# A minibinder against a Chryseobacterium rhodanese domain-containing protein

Target, the rhodanese domain-containing protein: MRNQIWGFIFVTSALLSACKTSTTATAQNNALPNIKEVVNSNDVTLVDVRVPEQYKEGTAKNAINIPLADIQSNIGSLKGKKVVVFCNKGIQADQAVQILKKNGVDVYDGTSWKNVKAIQEENAAPK

Starting binder: SDREMLRFLRELRPFLKNMPERELYRFTKQNPLFMNSLYRFYEREYKRAKGDGEREEVIREILEELKEIQDFF

Predicted complex (target, then binder):
Amino acid sequence: MRNQIWGFIFVTSALLSACKTSTTATAQNNALPNIKEVVNSNDVTLVDVRVPEQYKEGTAKNAINIPLADIQSNIGSLKGKKVVVFCNKGIQADQAVQILKKNGVDVYDGTSWKNVKAIQEENAAPK
Amino acid sequence: SDREMLRFLRELRPFLKNMPERELYRFTKQNPLFMNSLYRFYEREYKRAKGDGEREEVIREILEELKEIQDFF
């Protein structure tokens, strides 16, 4: 036996279909601060959170090394700065972001040192 | 013991290398602070083991394995 609930569901489904056919291009994100602009700004502090031996083998230009285990004790030196953190795969950087944001640091997630270096190289490439 | 840690790390590294990417991501989202802190701990132990030839060598190998494992994080 049909009941009132089944009839109500059918009517609402038709209305939702009509609404969805008209929504395809209304969202235009205004510019979010993009990581490329932050990485290349004059006042950025680039922080490689990998272990020192990996940092010494290669990192993004002008990056300092504050290993993830030392981030908590180095919050004071990072306060008031625009900070980008990065590592190998982004997993360590994610945790550094959580620690630094909790403590009021203006921090951005650079994901990997290779990503940050590629951004720097793209900006420096002549056309 | 240090040798037991070395054996564990030598088994862990190829296990992570052969893991499918989605499973590797799930595994590495565990505590990356712990892995970074473990490296720092053995760096200090390496300094203390200078002149103790066998222990110094085992810790050097531990540090090398930990460095390779950190690449997954």
């Amino acid at each position: 036996m049909r009941n009132q609930i089944w009839g109500f569901i059918f009517v609402t489904s038709a209305l939702l279909s009509a609404c969805k056919t008209s929504t395809t291009a209304t969202a235009q994100n205004n510019a979010l601060p993009n990581i490329k602009e932050v990485v290349n700004s004059n006042d950025v502090t680039l922080v490689d959170v990998r272990v020192p031996e990996q940092y010494k083998e290669g990192t993004a230009k002008n990056a300092i090394n504050i290993p993830l285990a030392d981030i908590q004790s180095n919050i004071g030196s990072l306060k008031g700065k625009k900070v980008v953190v990065f590592c190998n795969k982004g997993i360590q950087a994610d945790q550094a972001v959580q620690i630094l944001k909790k403590n009021g640091v203006d921090v951005y997630d650079g994901t990997s040192w290779k990503n940050v270096k590629a951004i720097q190289e793209e900006n420096a490439a002549p056309k | 013991s240090d040798r037991e840690m070395l054996r564990f790390l030598r088994e862990l590294r190829p296990f992570l290398k052969n893991m499918p990417e989605r499973e590797l991501y799930r595994f590495t989202k565990q505590n990356p602070l712990f892995m970074n802190s473990l490296y720092r701990f053995y760096e200090r132990e390496y300094k203390r083991a200078k002149g103790d030839g066998e222990r110094e060598e085992v810790i050097r190998e531990i540090l090398e394995e930990l460095k390779e494992i950190q690449d997954f994080f």

Nothing here is measured in an experiment: all structures and effects on binding are computational predictions.

## Helix 3 beside the target's V51

Round 1 swaps Q70->M in binder helix 3, where the glutamine packs against the target's V51 and hydrogen-bonds to Q92 and, through backbone, to N88. Predicted affinity rises sharply, and this becomes the baseline. Methionine keeps the V51 and N88 contacts but gives up the bond to Q92, while binder Y39 gains contact with target P52. A flexible nonpolar chain probably suits this spot better than an amide that is costly to bury.

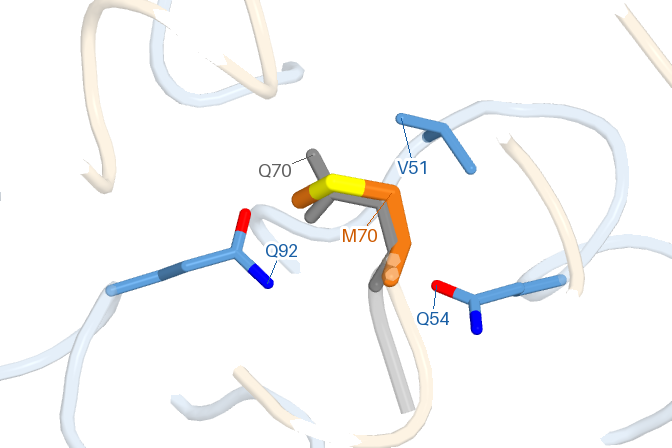
Q70->M near target V51, Q54 and Q92, with the old side chain gray, the new one orange and target residues blue. Each close-up shows one of several predicted models, with close polar atoms joined by dashes; only those that persist from model to model count as bonds in the text.

Round 2 pairs Q30->P, at a helix 2 position with no stable target contact, with M70->Q, which removes the methionine from target V51. Predicted affinity falls steeply, and no reliable pose emerges. The reversal undoes the earlier gain, and proline may also distort the helix.

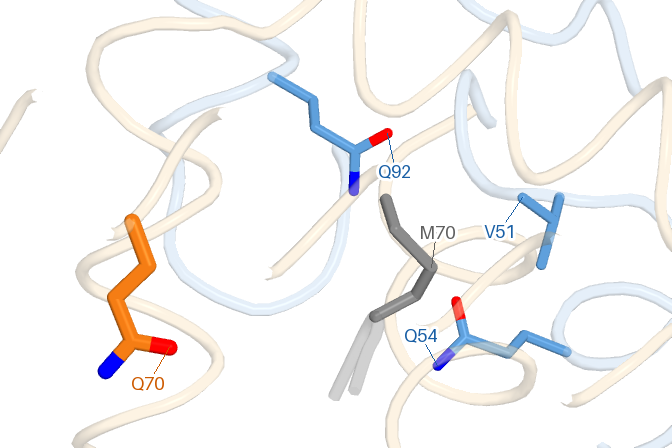
M70->Q near target V51, Q54 and Q92, overlaid on the baseline pose.

## Helix 2 along the target's P67 to A69

Round 3 makes N36->G in helix 2. The asparagine hydrogen-bonds to the target backbone at V49, L68 and A69 and to Q92, and rests against P67 and L68. The result is a large fall in predicted affinity, with no dependable placement of the binder. Glycine offers no side chain for bonding and likely loosens the helix.

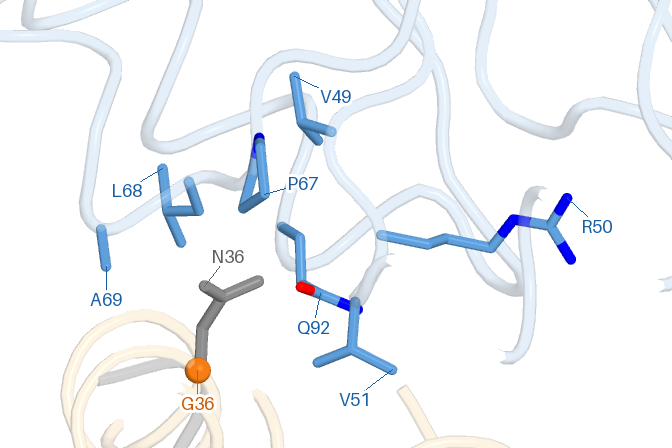
N36->G near target V49, L68, A69 and Q92, overlaid on the baseline pose.

Round 4 lengthens the same asparagine with N36->Q and adds S37->K, where the serine only grazes target A69. Predicted affinity falls a long way. Glutamine keeps the hydrogen bonds and lysine stays peripheral, but the binder moves, losing its Y25 contact with target I91 and its Y39 contact with P52. The longer amide may push helix 2 out of place, though the swaps cannot be separated here.

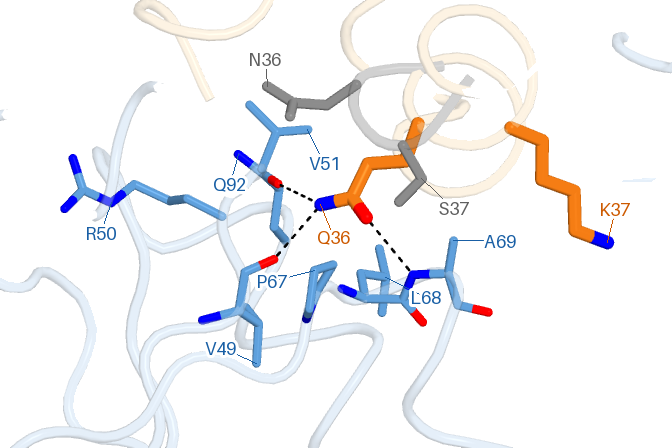
N36->Q and S37->K near target V51, P67, L68 and A69, with the old binder overlaid on the new pose.

Round 5 tries Y39->F on the helix 2 tyrosine that lies against target V51 and P52. Predicted affinity falls heavily, and the pose becomes uncertain. Only a hydroxyl is removed, and it has no evident hydrogen bond in the baseline, so the contacts leave the loss unexplained.

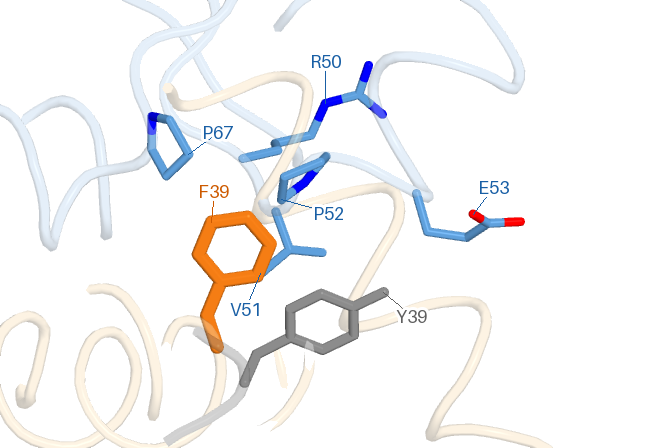
Y39->F near target V51, P52 and E53, overlaid on the baseline pose.

Round 6 combines P32->A and N36->S in helix 2. The proline packs against target I91 and Q92, and the asparagine holds its backbone bonds to V49, L68 and A69. Predicted affinity rises, and both swaps enter the baseline. In the shifted pose, alanine only brushes the target, serine touches A69 and bonds to its backbone, and binder K29 gains a backbone hydrogen bond with target Q95. Smaller side chains may let the helix sit more comfortably, but neither swap can be credited alone.

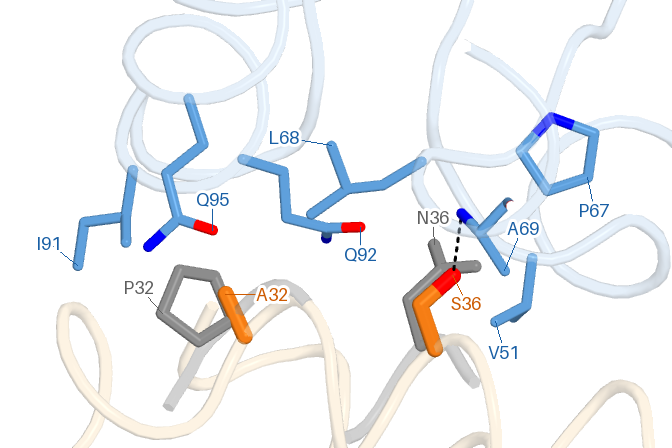
P32->A and N36->S near target L68, A69, I91 and Q92.

## The binder's C-terminal end and helix 2

Round 7 brings L33->V, at a helix 2 leucine resting on target L68, and F73->R, at the terminal residue resting on Q92. There is a steep fall in predicted affinity. Valine still reaches L68 and arginine lies against I91, but the binder's K29 bond to Q95 and Y39 contact with P52 disappear. Valine's weaker helix preference or a charge beside nonpolar I91 could be responsible.

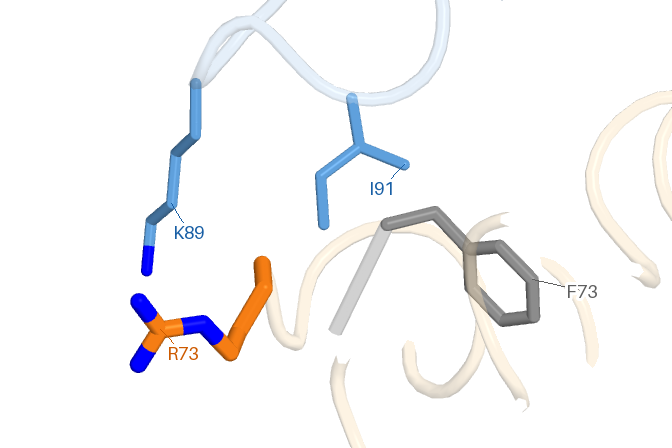
F73->R near target K89 and I91, with the old binder overlaid on the new pose.

Round 8 makes R55->K and D71->S in helix 3. The arginine has no lasting target contact, and the aspartate hydrogen-bonds to target Q54. Predicted affinity rises, so the pair is carried forward. Serine keeps the bond, K55 stays clear of the target, and the pose adjusts so that binder K67 packs against Q54. Removing a negative charge near the target's E53 and E57 may help, although the swap is not tested alone.

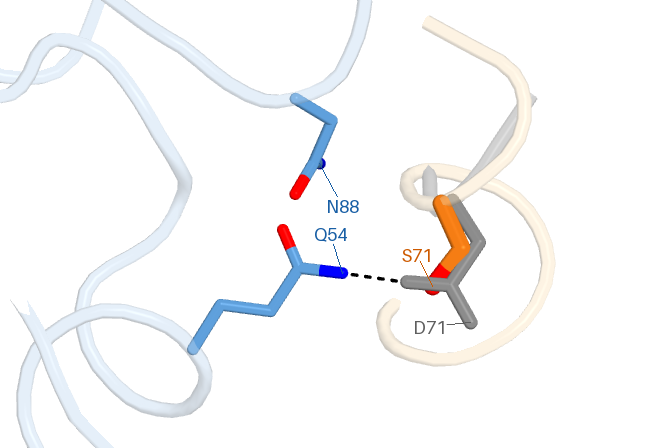
D71->S near target Q54 and N88.

Round 9 tests R40->K with F73->H. The helix 2 arginine forms a salt bridge with target D70, while the phenylalanine packs against Q92 and bonds backbone to backbone with K89. Predicted affinity falls sharply. Both replacements preserve those contacts, yet binder S71 loses its bond to target Q54 and K67 its packing against E57. The more polar ring may seat the end of helix 3 less well, but lysine could share the blame.

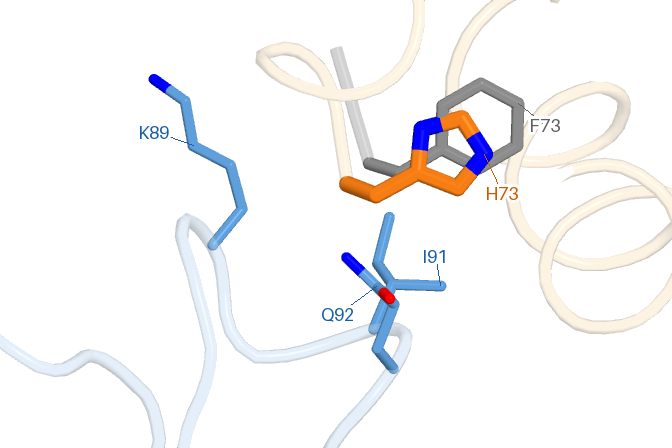
F73->H near target K89, I91 and Q92, with the old binder overlaid on the new pose.

Round 10 puts S36->H at the serine bonded to the backbone of target A69. Predicted affinity falls far below the baseline. Histidine touches R50, V51 and P67 through A69 and bonds to Q92, but the pose shifts and binder Y39, R40 and S71 lose contacts with P52, D70 and Q54, respectively. The ring seems to act as a wedge, gaining local contact at its neighbours' expense.

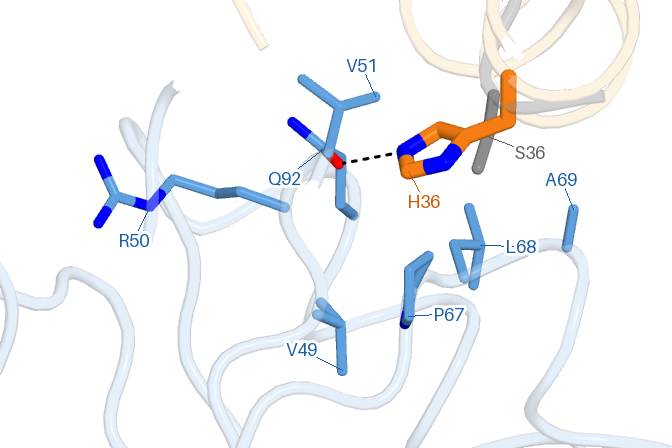
S36->H near target V51, P67, A69 and Q92, with the old binder overlaid on the new pose.

Round 11 makes F73->W at the terminal ring, which meets target K89 and Q92. A large fall in predicted affinity follows. Tryptophan covers I91 and Q92, but the backbone bond to K89 is gone, and packing against P52, D70 and E57 is lost elsewhere. The larger ring probably fits only by displacing the terminus.

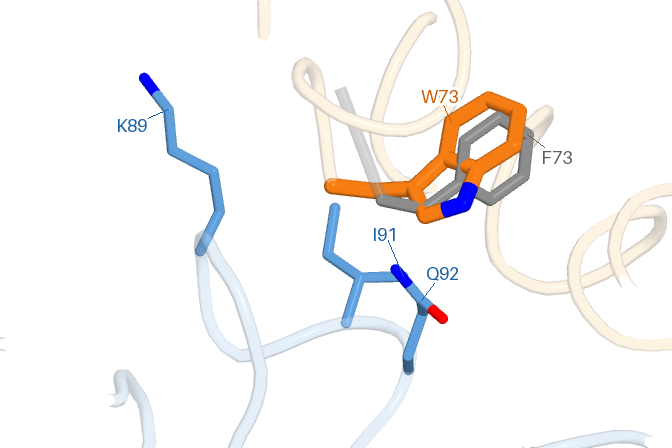
F73->W near target K89, I91 and Q92, with the old binder overlaid on the new pose.

Round 12 replaces the same phenylalanine, against target K89 and Q92, by F73->I. Predicted affinity again falls steeply. Isoleucine packs against I91 and Q92 and moves the backbone bonding from K89 to those residues, while the shifted binder loses its S71 bond to Q54. Nonpolar character is apparently insufficient, and phenylalanine's size and flat shape seem to matter.

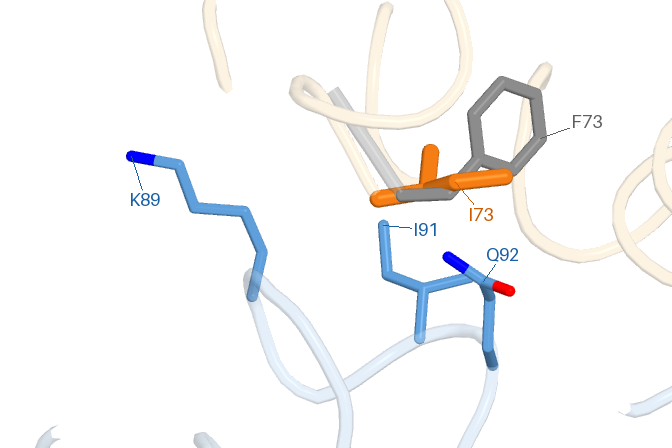
F73->I near target K89, I91 and Q92, with the old binder overlaid on the new pose.

## Helices 2 and 3 around the target's Q92 and Q54

Round 13 joins A32->F with M70->L. The alanine sits lightly by target L68, I91, Q92 and Q95, and the methionine now packs against Q92 while keeping its backbone bond with N88. Predicted affinity falls heavily, and no convincing pose is found. Crowding at position 32 is plausible, though this pair cannot establish it.

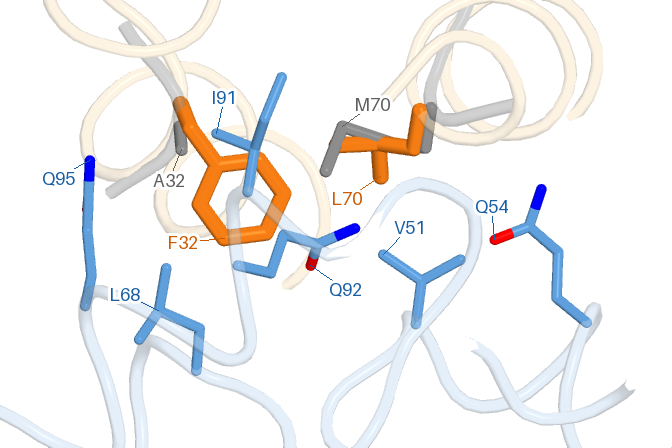
A32->F and M70->L near target V51, L68, I91 and Q92, overlaid on the baseline pose.

Round 14 tries S36->Q at the serine beside target A69. Predicted affinity falls. Glutamine bonds to the backbone of V49, L68 and A69 and to Q92, while binder R40 stops packing against D70. As with histidine, the extra contacts apparently do not repay the extra bulk.

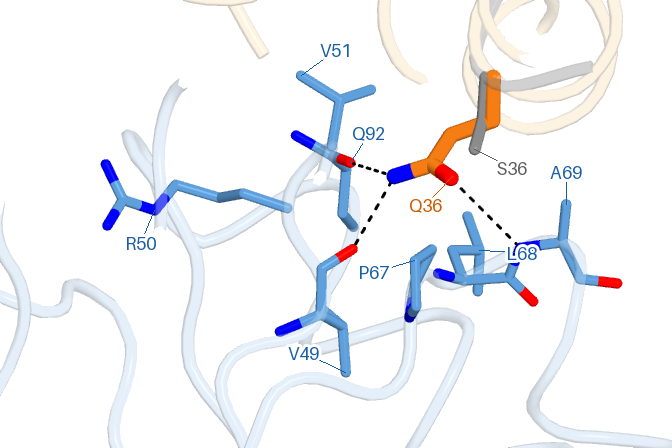
S36->Q near target V49, L68, A69 and Q92, with the old binder overlaid on the new pose.

Round 15 combines A32->M, at the alanine skimming target L68 and I91, with Y39->L, at the tyrosine on V51 and P52. The fall in predicted affinity is large, and the binder has no trustworthy placement. Either added bulk at 32 or loss of the tyrosine could account for it.

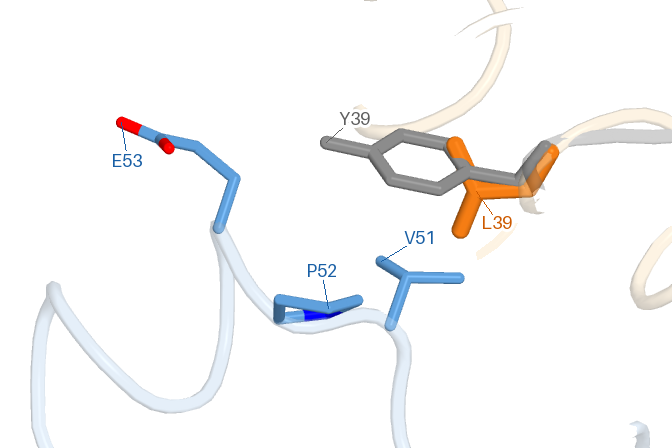
Y39->L near target V51, P52 and E53, overlaid on the baseline pose.

Round 16 pairs K29->Q, where helix 2 has a backbone bond with target Q95, and M70->L, where helix 3 meets N88 and Q92. Predicted affinity holds about level, and the baseline stays. In a shifted pose, glutamine keeps the Q95 bond, and leucine keeps the N88 bond and packs against V51. Leucine thus seems tolerable, which points to A32->F as the likelier problem in round 13.

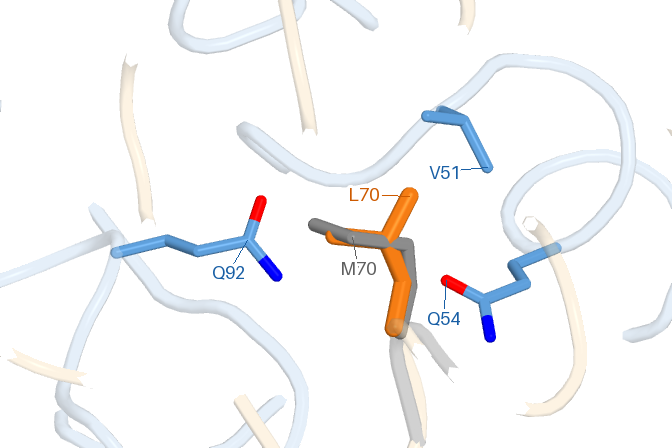
M70->L near target V51, Q54 and Q92, with the old binder overlaid on the new pose.

Round 17 makes K67->H in helix 3. The lysine lies along target E53, Q54 and E57 and forms a salt bridge with E57. This time predicted affinity falls. Histidine retains E53 packing and a backbone bond with Q54, but offers E57 only a hydrogen bond, and binder S71 lets go of Q54 as the pose moves. A short, mostly neutral ring likely serves this acidic patch less well than a long cation.

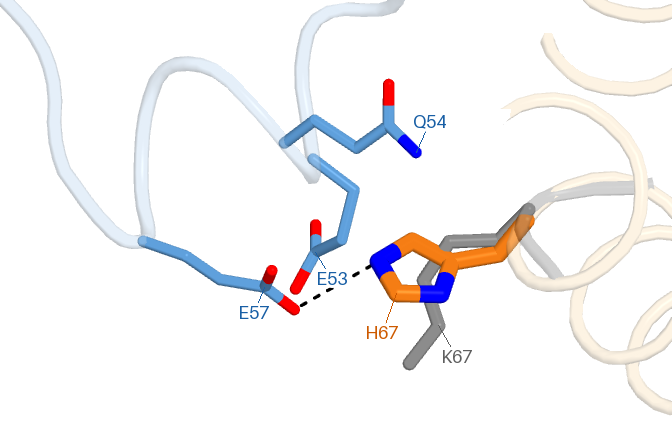
K67->H near target E53, Q54 and E57, with the old binder overlaid on the new pose.

Round 18 applies M70->N and S71->D, replacing the methionine by target N88 and Q92 and the serine bonded to Q54. Predicted affinity falls sharply. The binder shifts, asparagine touches only V51, and aspartate bonds to Q54 and takes over the backbone link with N88. A buried amide and a restored negative charge may both cost something, consistent with rounds 1 and 8.

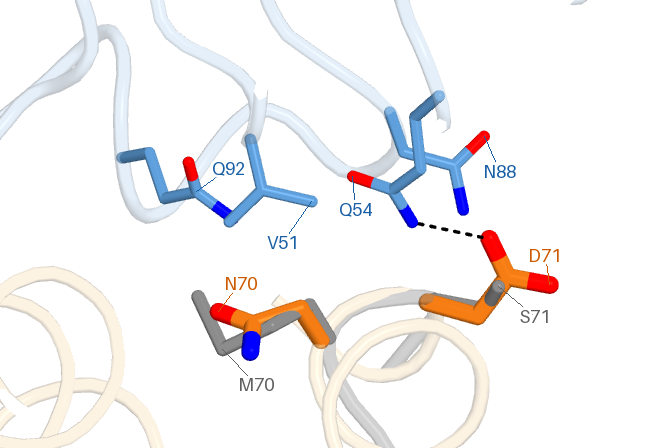
M70->N and S71->D near target V51, Q54, N88 and Q92, with the old binder overlaid on the new pose.

## What this target wants from a binder

The best design is the round 8 baseline, carrying P32->A, N36->S, R55->K, Q70->M and D71->S. Its predicted affinity is far above that of the start, and its interface is modelled with confidence.

Its sequence is: SDREMLRFLRELRPFLKNMPERELYRFTKQNALFMSSLYRFYEREYKRAKGDGEKEEVIREILEELKEIMSFF

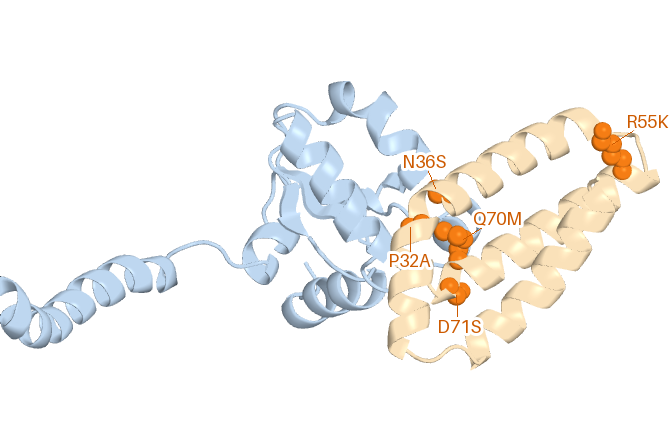
The whole final complex, with the target pale blue, the binder pale orange and side chains that differ from the start as orange spheres.

On binder helix 2, the predictions favor small residues at 32 and 36, with alanine and serine arriving together and the serine bonding to the backbone of target A69. They favor tyrosine at 39, over target V51 and P52. Binder Y25 and T28 on target I91, L33 on L68, E43 on P52, K29 by Q95 and R40 paired with D70 complete this face, though none is tested alone.

On helix 3, the predictions favor lysine at 67 for the target's acidic E53 and E57, and a nonpolar chain at 70 near V51 and Q92, either methionine or possibly leucine. Neutral serine appears to suit 71, beside target Q54. At the terminus, phenylalanine 73, against target K89 and Q92, outperforms every alternative tried.

The predictions argue against glycine or bulky residues at 36, amides at 70 and replacement of Y39 or F73, and less certainly against bulk at 32 and an acid at 71. Extra contacts at one position tend not to pay when they unseat the rest of the interface.